User: A lysine sits between an arginine and a tryptophan on a loop of human myosin phosphatase Rho-interacting protein (MPRIP). What does the site around it want from an antibody Fv?

The target is: KPIYGGWLLLAPDGTDFDNPVHRSRKWQRRFFILYEHGLLRYALDEMPTTLPQGTINMNQCTDVVDGEGRTGQKFSLCILTPEKEHFIRAETKEIVSGWLEMLMVYPR

The starting design is: VH: EVQLVESGGGLVQPGRSLRLSCAASGFTFSSYAMHWVRQAPGKGLEWVSTISGSGKQTYYADSVEGRFTISRDNAKNSLYLQMNSLRAEDTAVYYCAKDYPYDESYFDSWGQGTLVTVSS VL: DIQMTQSPSSLSASVGDRVTITCRASFSISSYLAWYQQKPGKAPKLLIYAASTLQSGVPSRFSGSGSGTDFTLTISSLQPEDVATYYCQQYNYFPLTFGQGTKVEIK

Reply: Every structure and every gain or loss in binding here is computed, and none is confirmed by measurement. Residues are numbered sequentially along each chain, not by an antibody scheme. Each mutant is built from the incumbent, the best design so far, and compared with it.

User: Would light-chain Y32S/Y91W improve on the starting design?

Reply: The start has no reliable pose, so what these tyrosines in CDR-L1 and CDR-L3 touch is unknown. The mutant is a predicted setback, and the start stays. Its pose is uncertain too, so contacts cannot say whether removing one ring or enlarging the other is to blame.

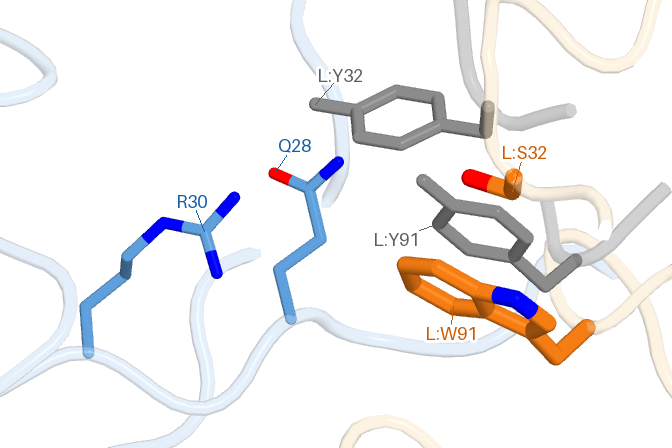
Light-chain Y32S/Y91W is shown with old side chains in gray, new ones in orange, and target Q28 and R30 in blue. Only one of the repeated predictions is pictured each time, with dashes for its possible hydrogen bonds; the text follows the consensus of the predictions, so the two can differ.

User: Does heavy-chain Q57V/D103E, in CDR-H2 and CDR-H3, reduce the hold on the target?

Reply: Yes, the predicted hold is reduced, and both swaps are dropped. One trades an amide for a branched hydrophobe and the other lengthens an acid. They come together, again without a trustworthy pose, so the cause stays open.

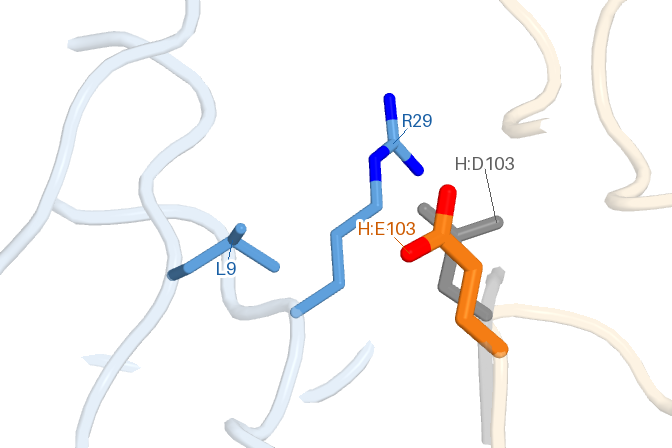
Heavy-chain D103E is shown with target L9 and R29.

User: Would you expect heavy-chain Q57E/light-chain N92D to loosen the hold? Both turn an amide with unknown partners into an acid.

Reply: No, the predicted hold tightens greatly, and this mutant becomes the incumbent. It has a well-defined pose, in which heavy-chain E57 forms a salt bridge with R89 on a target strand. Light-chain D92, in CDR-L3, lies against target R25 and forms a salt bridge with it, while its backbone hydrogen-bonds to that of target K26, the loop lysine. Acids plausibly suit this basic surface, but neither swap can take the credit alone.

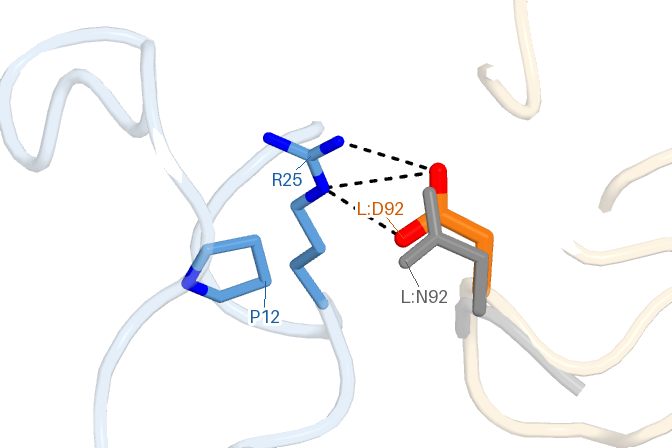
Light-chain N92D is shown with target P12 and R25.

User: Light-chain D92E lengthens the acid paired with target R25. Is it predicted to be affinity-enhancing, affinity-reducing or neutral?

Reply: Neutral in the prediction, so the aspartate stays. Glutamate keeps the same contacts. Elsewhere, heavy-chain D103 gains a salt bridge with target K26 and light-chain F94 a backbone hydrogen bond to target S24, while light-chain S30 loses its bond to target R25. The flexible arginine probably accommodates either length.

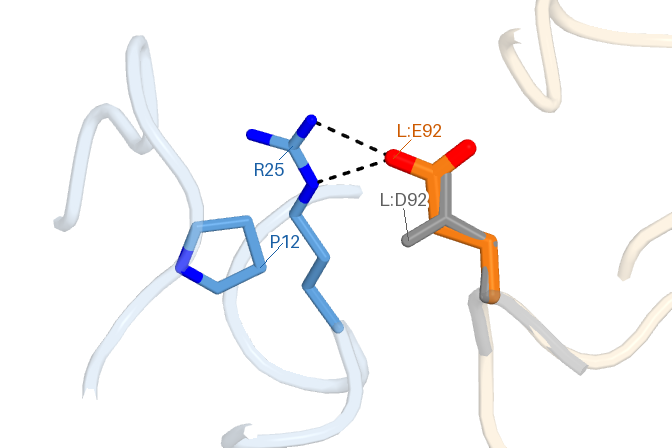
Light-chain D92E appears beside target P12 and R25.

User: Light-chain F27, in CDR-L1, rests against the target's helical V21 and H22. Would F27W be an improvement?

Reply: No, it is computed to be a lateral change, and the incumbent stands. Tryptophan keeps target V21 but loses H22, while heavy-chain K56 picks up contact with target T92. The larger ring seems to add no useful packing.

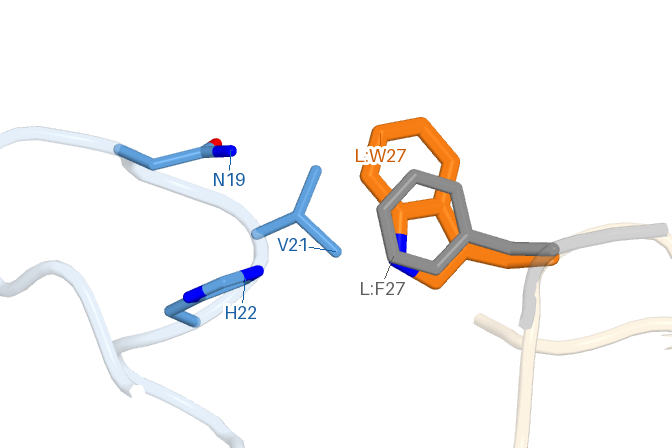
Light-chain F27W is shown with target N19, V21 and H22.

User: Light-chain F94, in CDR-L3, lies against target K26 and shares a backbone hydrogen bond with target S24. Does F94E reduce the hold?

Reply: Yes, the predicted hold falls sharply, so phenylalanine stays. Glutamate keeps both contacts, which leaves the loss without a direct explanation. It forms no salt bridge with the lysine, though. A ring may cover the lysine's hydrocarbon stem well, whereas a carboxylate there may shed water without gaining a charged partner.

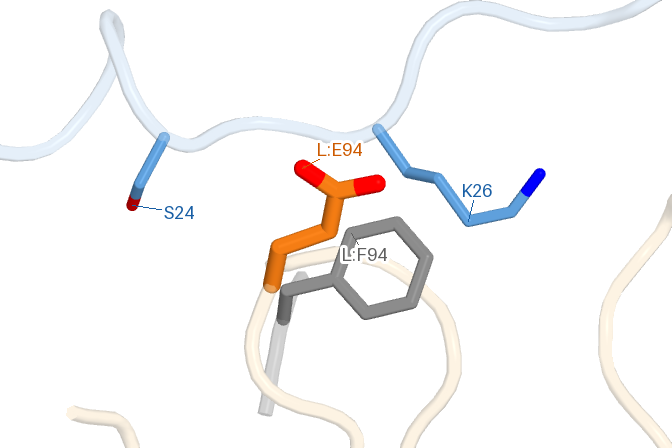
Light-chain F94E appears with target S24 and K26.

User: Back at the phenylalanine against target V21 and H22, would you expect light-chain F27Y to loosen the hold?

Reply: No, it tightens the modelled hold and is carried forward. Tyrosine keeps both packing contacts and adds hydrogen bonds to target N19 and H22. Light-chain F94 also gains another backbone bond to target S24. Since tryptophan brings no benefit, the likely advantage is a well-placed hydroxyl on a ring that already fits.

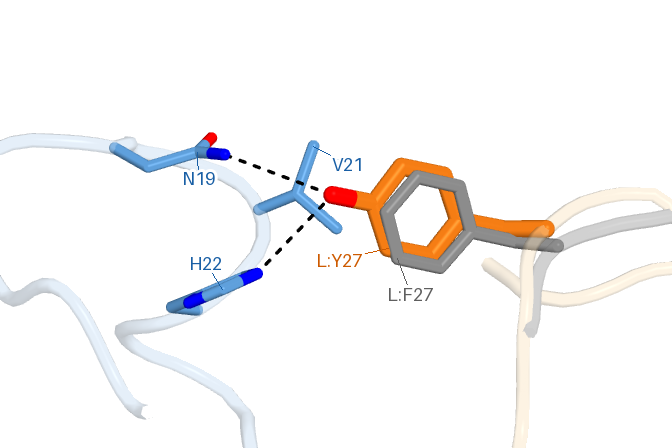
Light-chain F27Y is shown with target N19, V21 and H22.

User: Heavy-chain S105, in CDR-H3, sits against target K26. How would you classify S105A?

Reply: As probably affinity-reducing in the prediction, so it is not kept. Alanine still meets the lysine. Heavy-chain D103 gains a salt bridge with target R29, and heavy-chain E104 a backbone bond to target K26. However, heavy-chain P101 leaves target L44, and light-chain F94 loses its added bond to target S24. Removing the hydroxyl may shift how the loop settles.

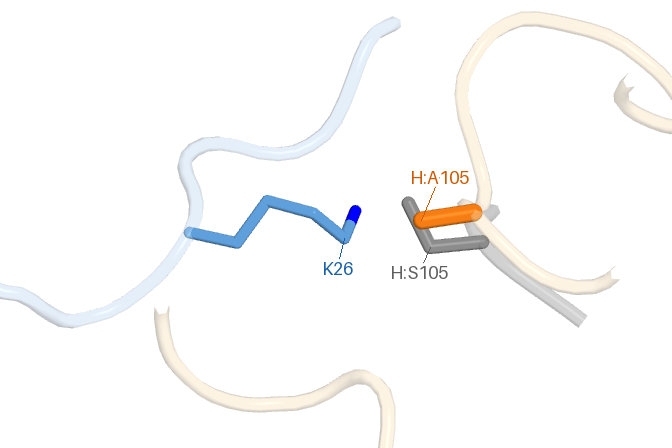
Heavy-chain S105A is shown beside target K26.

User: Would heavy-chain S105H, replacing that same serine against the lysine, improve on the incumbent?

Reply: No, it is a large predicted setback. Histidine still contacts target K26, and heavy-chain E104 gains a backbone bond to that lysine, but light-chain Y27 no longer packs against target H22. The ring may be too bulky here, disturbing the fit farther away.

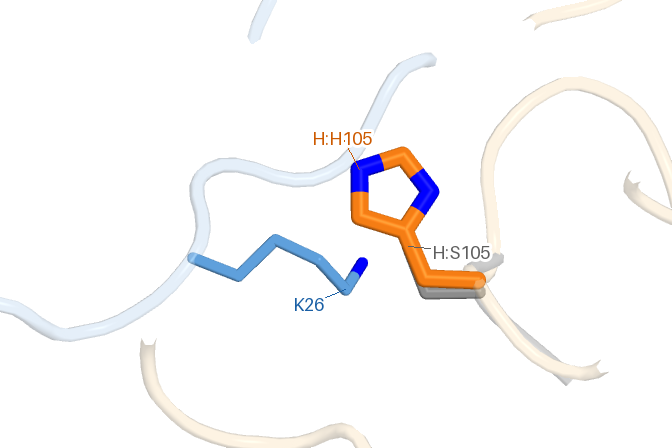
Heavy-chain S105H is shown beside target K26.

User: Heavy-chain S31, in CDR-H1, only grazes target R29. Does S31E reduce the hold?

Reply: Yes, the computed hold is reduced, and serine stays. Glutamate also just brushes the arginine, forming no salt bridge. Heavy-chain D103 gains one with target R29 and heavy-chain E104 gains a backbone bond to target K26, while heavy-chain P101 loses target L44. These changes do not clearly explain the result, but placing an acid near a base is evidently not enough.

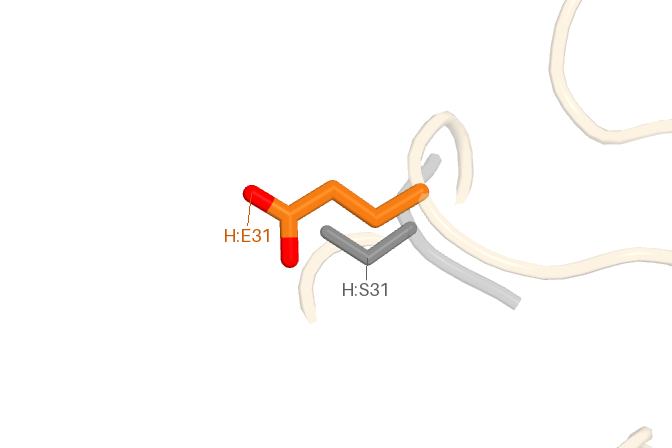
Heavy-chain S31E is shown with no target residue near enough to draw.

User: Would you expect heavy-chain S105G to loosen the hold? It removes the side chain of the serine resting on target K26.

Reply: No, the predicted hold tightens, and this mutant is the new incumbent. Glycine makes only glancing contact with the lysine, so no added contact explains the gain. It may relieve crowding or allow a backbone shape that other residues resist. That would fit histidine's heavy cost, and alanine may take up room without serine's compensating polarity.

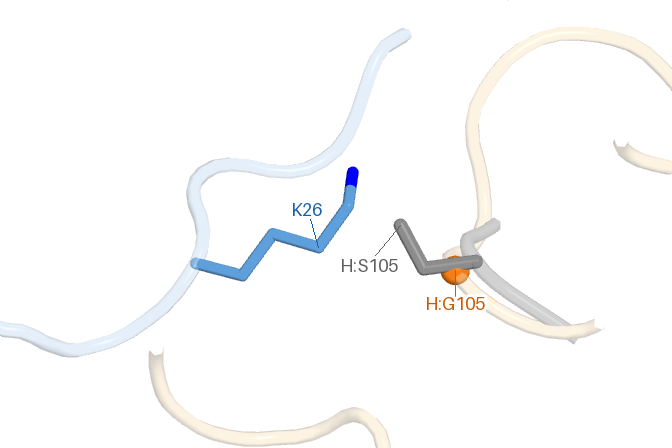
Heavy-chain S105G is shown beside target K26.

User: Light-chain Y93, in CDR-L3, nestles against target V21, H22 and R25. How does Y93L classify?

Reply: It is predicted to be affinity-reducing, so tyrosine stays. Leucine touches target V21, S24 and R25 but misses H22. Light-chain Y27 also loses its packing and hydrogen bond with target H22, and light-chain S30 its bond to target R25. The broad ring seems to support its neighbours' contacts as well as its own.

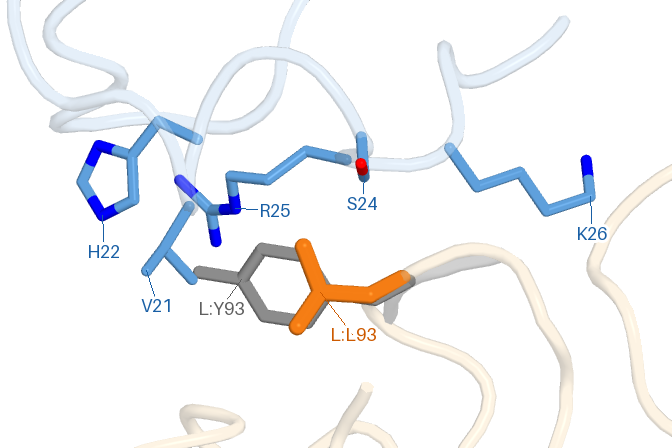
Light-chain Y93L appears among target V21, H22, S24, R25 and K26.

User: Would light-chain Y93S be an improvement, with a small polar residue replacing that ring against the target's helix and R25?

Reply: No, it is a predicted setback. Serine only skims target S24, R25 and K26. Target R25 loses its hydrogen bond from light-chain S30 and its packing with light-chain D92, and heavy-chain Y102 leaves target D45. Neither a small hydroxyl nor leucine's aliphatic bulk appears to replace the aromatic surface.

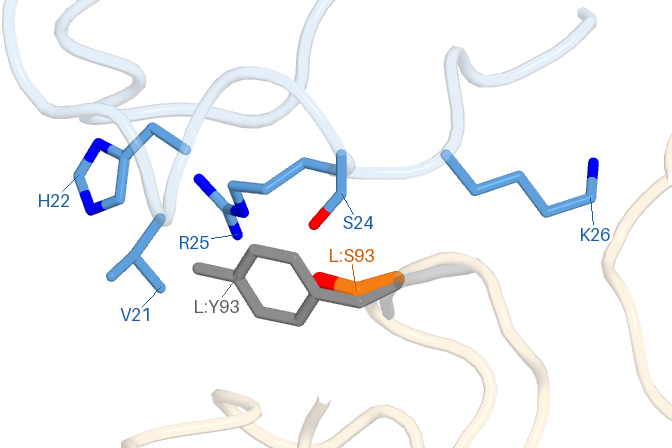
Light-chain Y93S appears among target V21, H22, S24, R25 and K26.

User: Light-chain D92 has its salt bridge with target R25 and its backbone bond with target K26. Does D92Y reduce the hold?

Reply: No, the predicted hold is about the same, and the incumbent stands. Tyrosine gives up the salt bridge but keeps the backbone bond, lies against target P12 and R25, and hydrogen-bonds to that arginine. Light-chain Y93 gains packing with target S24 and a bond to R25, while light-chain Y27 loses target H22 and light-chain S30 loses its bond to target R25. The gains seem to offset the losses, suggesting that charge is not essential here.

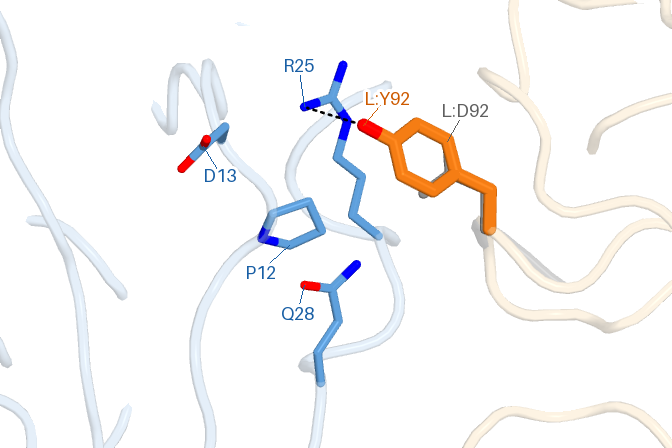
Light-chain D92Y is shown with target P12, D13, R25 and Q28.

User: Which design comes out best overall?

Reply: The one carrying heavy-chain Q57E/S105G and light-chain F27Y/N92D. It is predicted to bind far better than the start, with a confidently modelled interface.

Its sequence is: VH: EVQLVESGGGLVQPGRSLRLSCAASGFTFSSYAMHWVRQAPGKGLEWVSTISGSGKETYYADSVEGRFTISRDNAKNSLYLQMNSLRAEDTAVYYCAKDYPYDEGYFDSWGQGTLVTVSS VL: DIQMTQSPSSLSASVGDRVTITCRASYSISSYLAWYQQKPGKAPKLLIYAASTLQSGVPSRFSGSGSGTDFTLTISSLQPEDVATYYCQQYDYFPLTFGQGTKVEIK

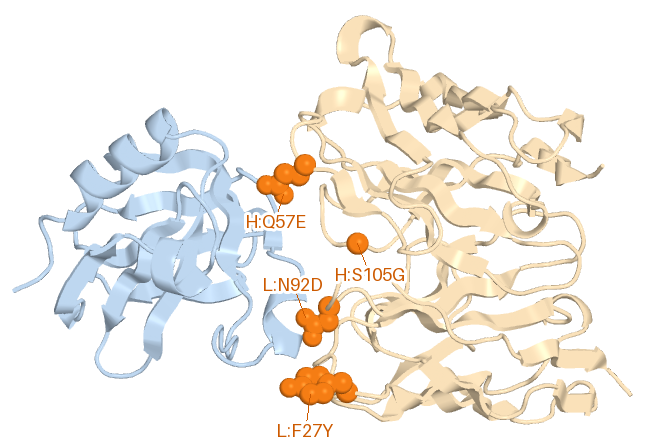
The whole final complex is shown with the target in pale blue, the binder in pale orange, and side chains that differ from the start as orange spheres.

User: So what does this target want from a binder?

Reply: The predictions favor acids placed where they reach the target's bases: heavy-chain E57 with R89, heavy-chain D103 with K26, heavy-chain E104 with R30, and light-chain D92 with R25. Their separate contributions are unresolved, and light-chain position 92 does about as well with glutamate or tyrosine.

They also favor light-chain aromatics along the target's helix and adjoining loop. Y27 hydrogen-bonds to target N19 and H22, Y93 covers target V21, H22 and R25, and F94 lies against target K26. In the heavy chain, glycine is the best residue tried at 105. Heavy-chain P101 meets target L44 and heavy-chain Y102 meets target W7 and D45, though no swap tests either.

The predictions argue against bulk at heavy-chain 105, against trading the ring at light-chain 93 for leucine or serine, and against glutamate at light-chain 94 or heavy-chain 31, where it comes near a basic residue without forming a salt bridge.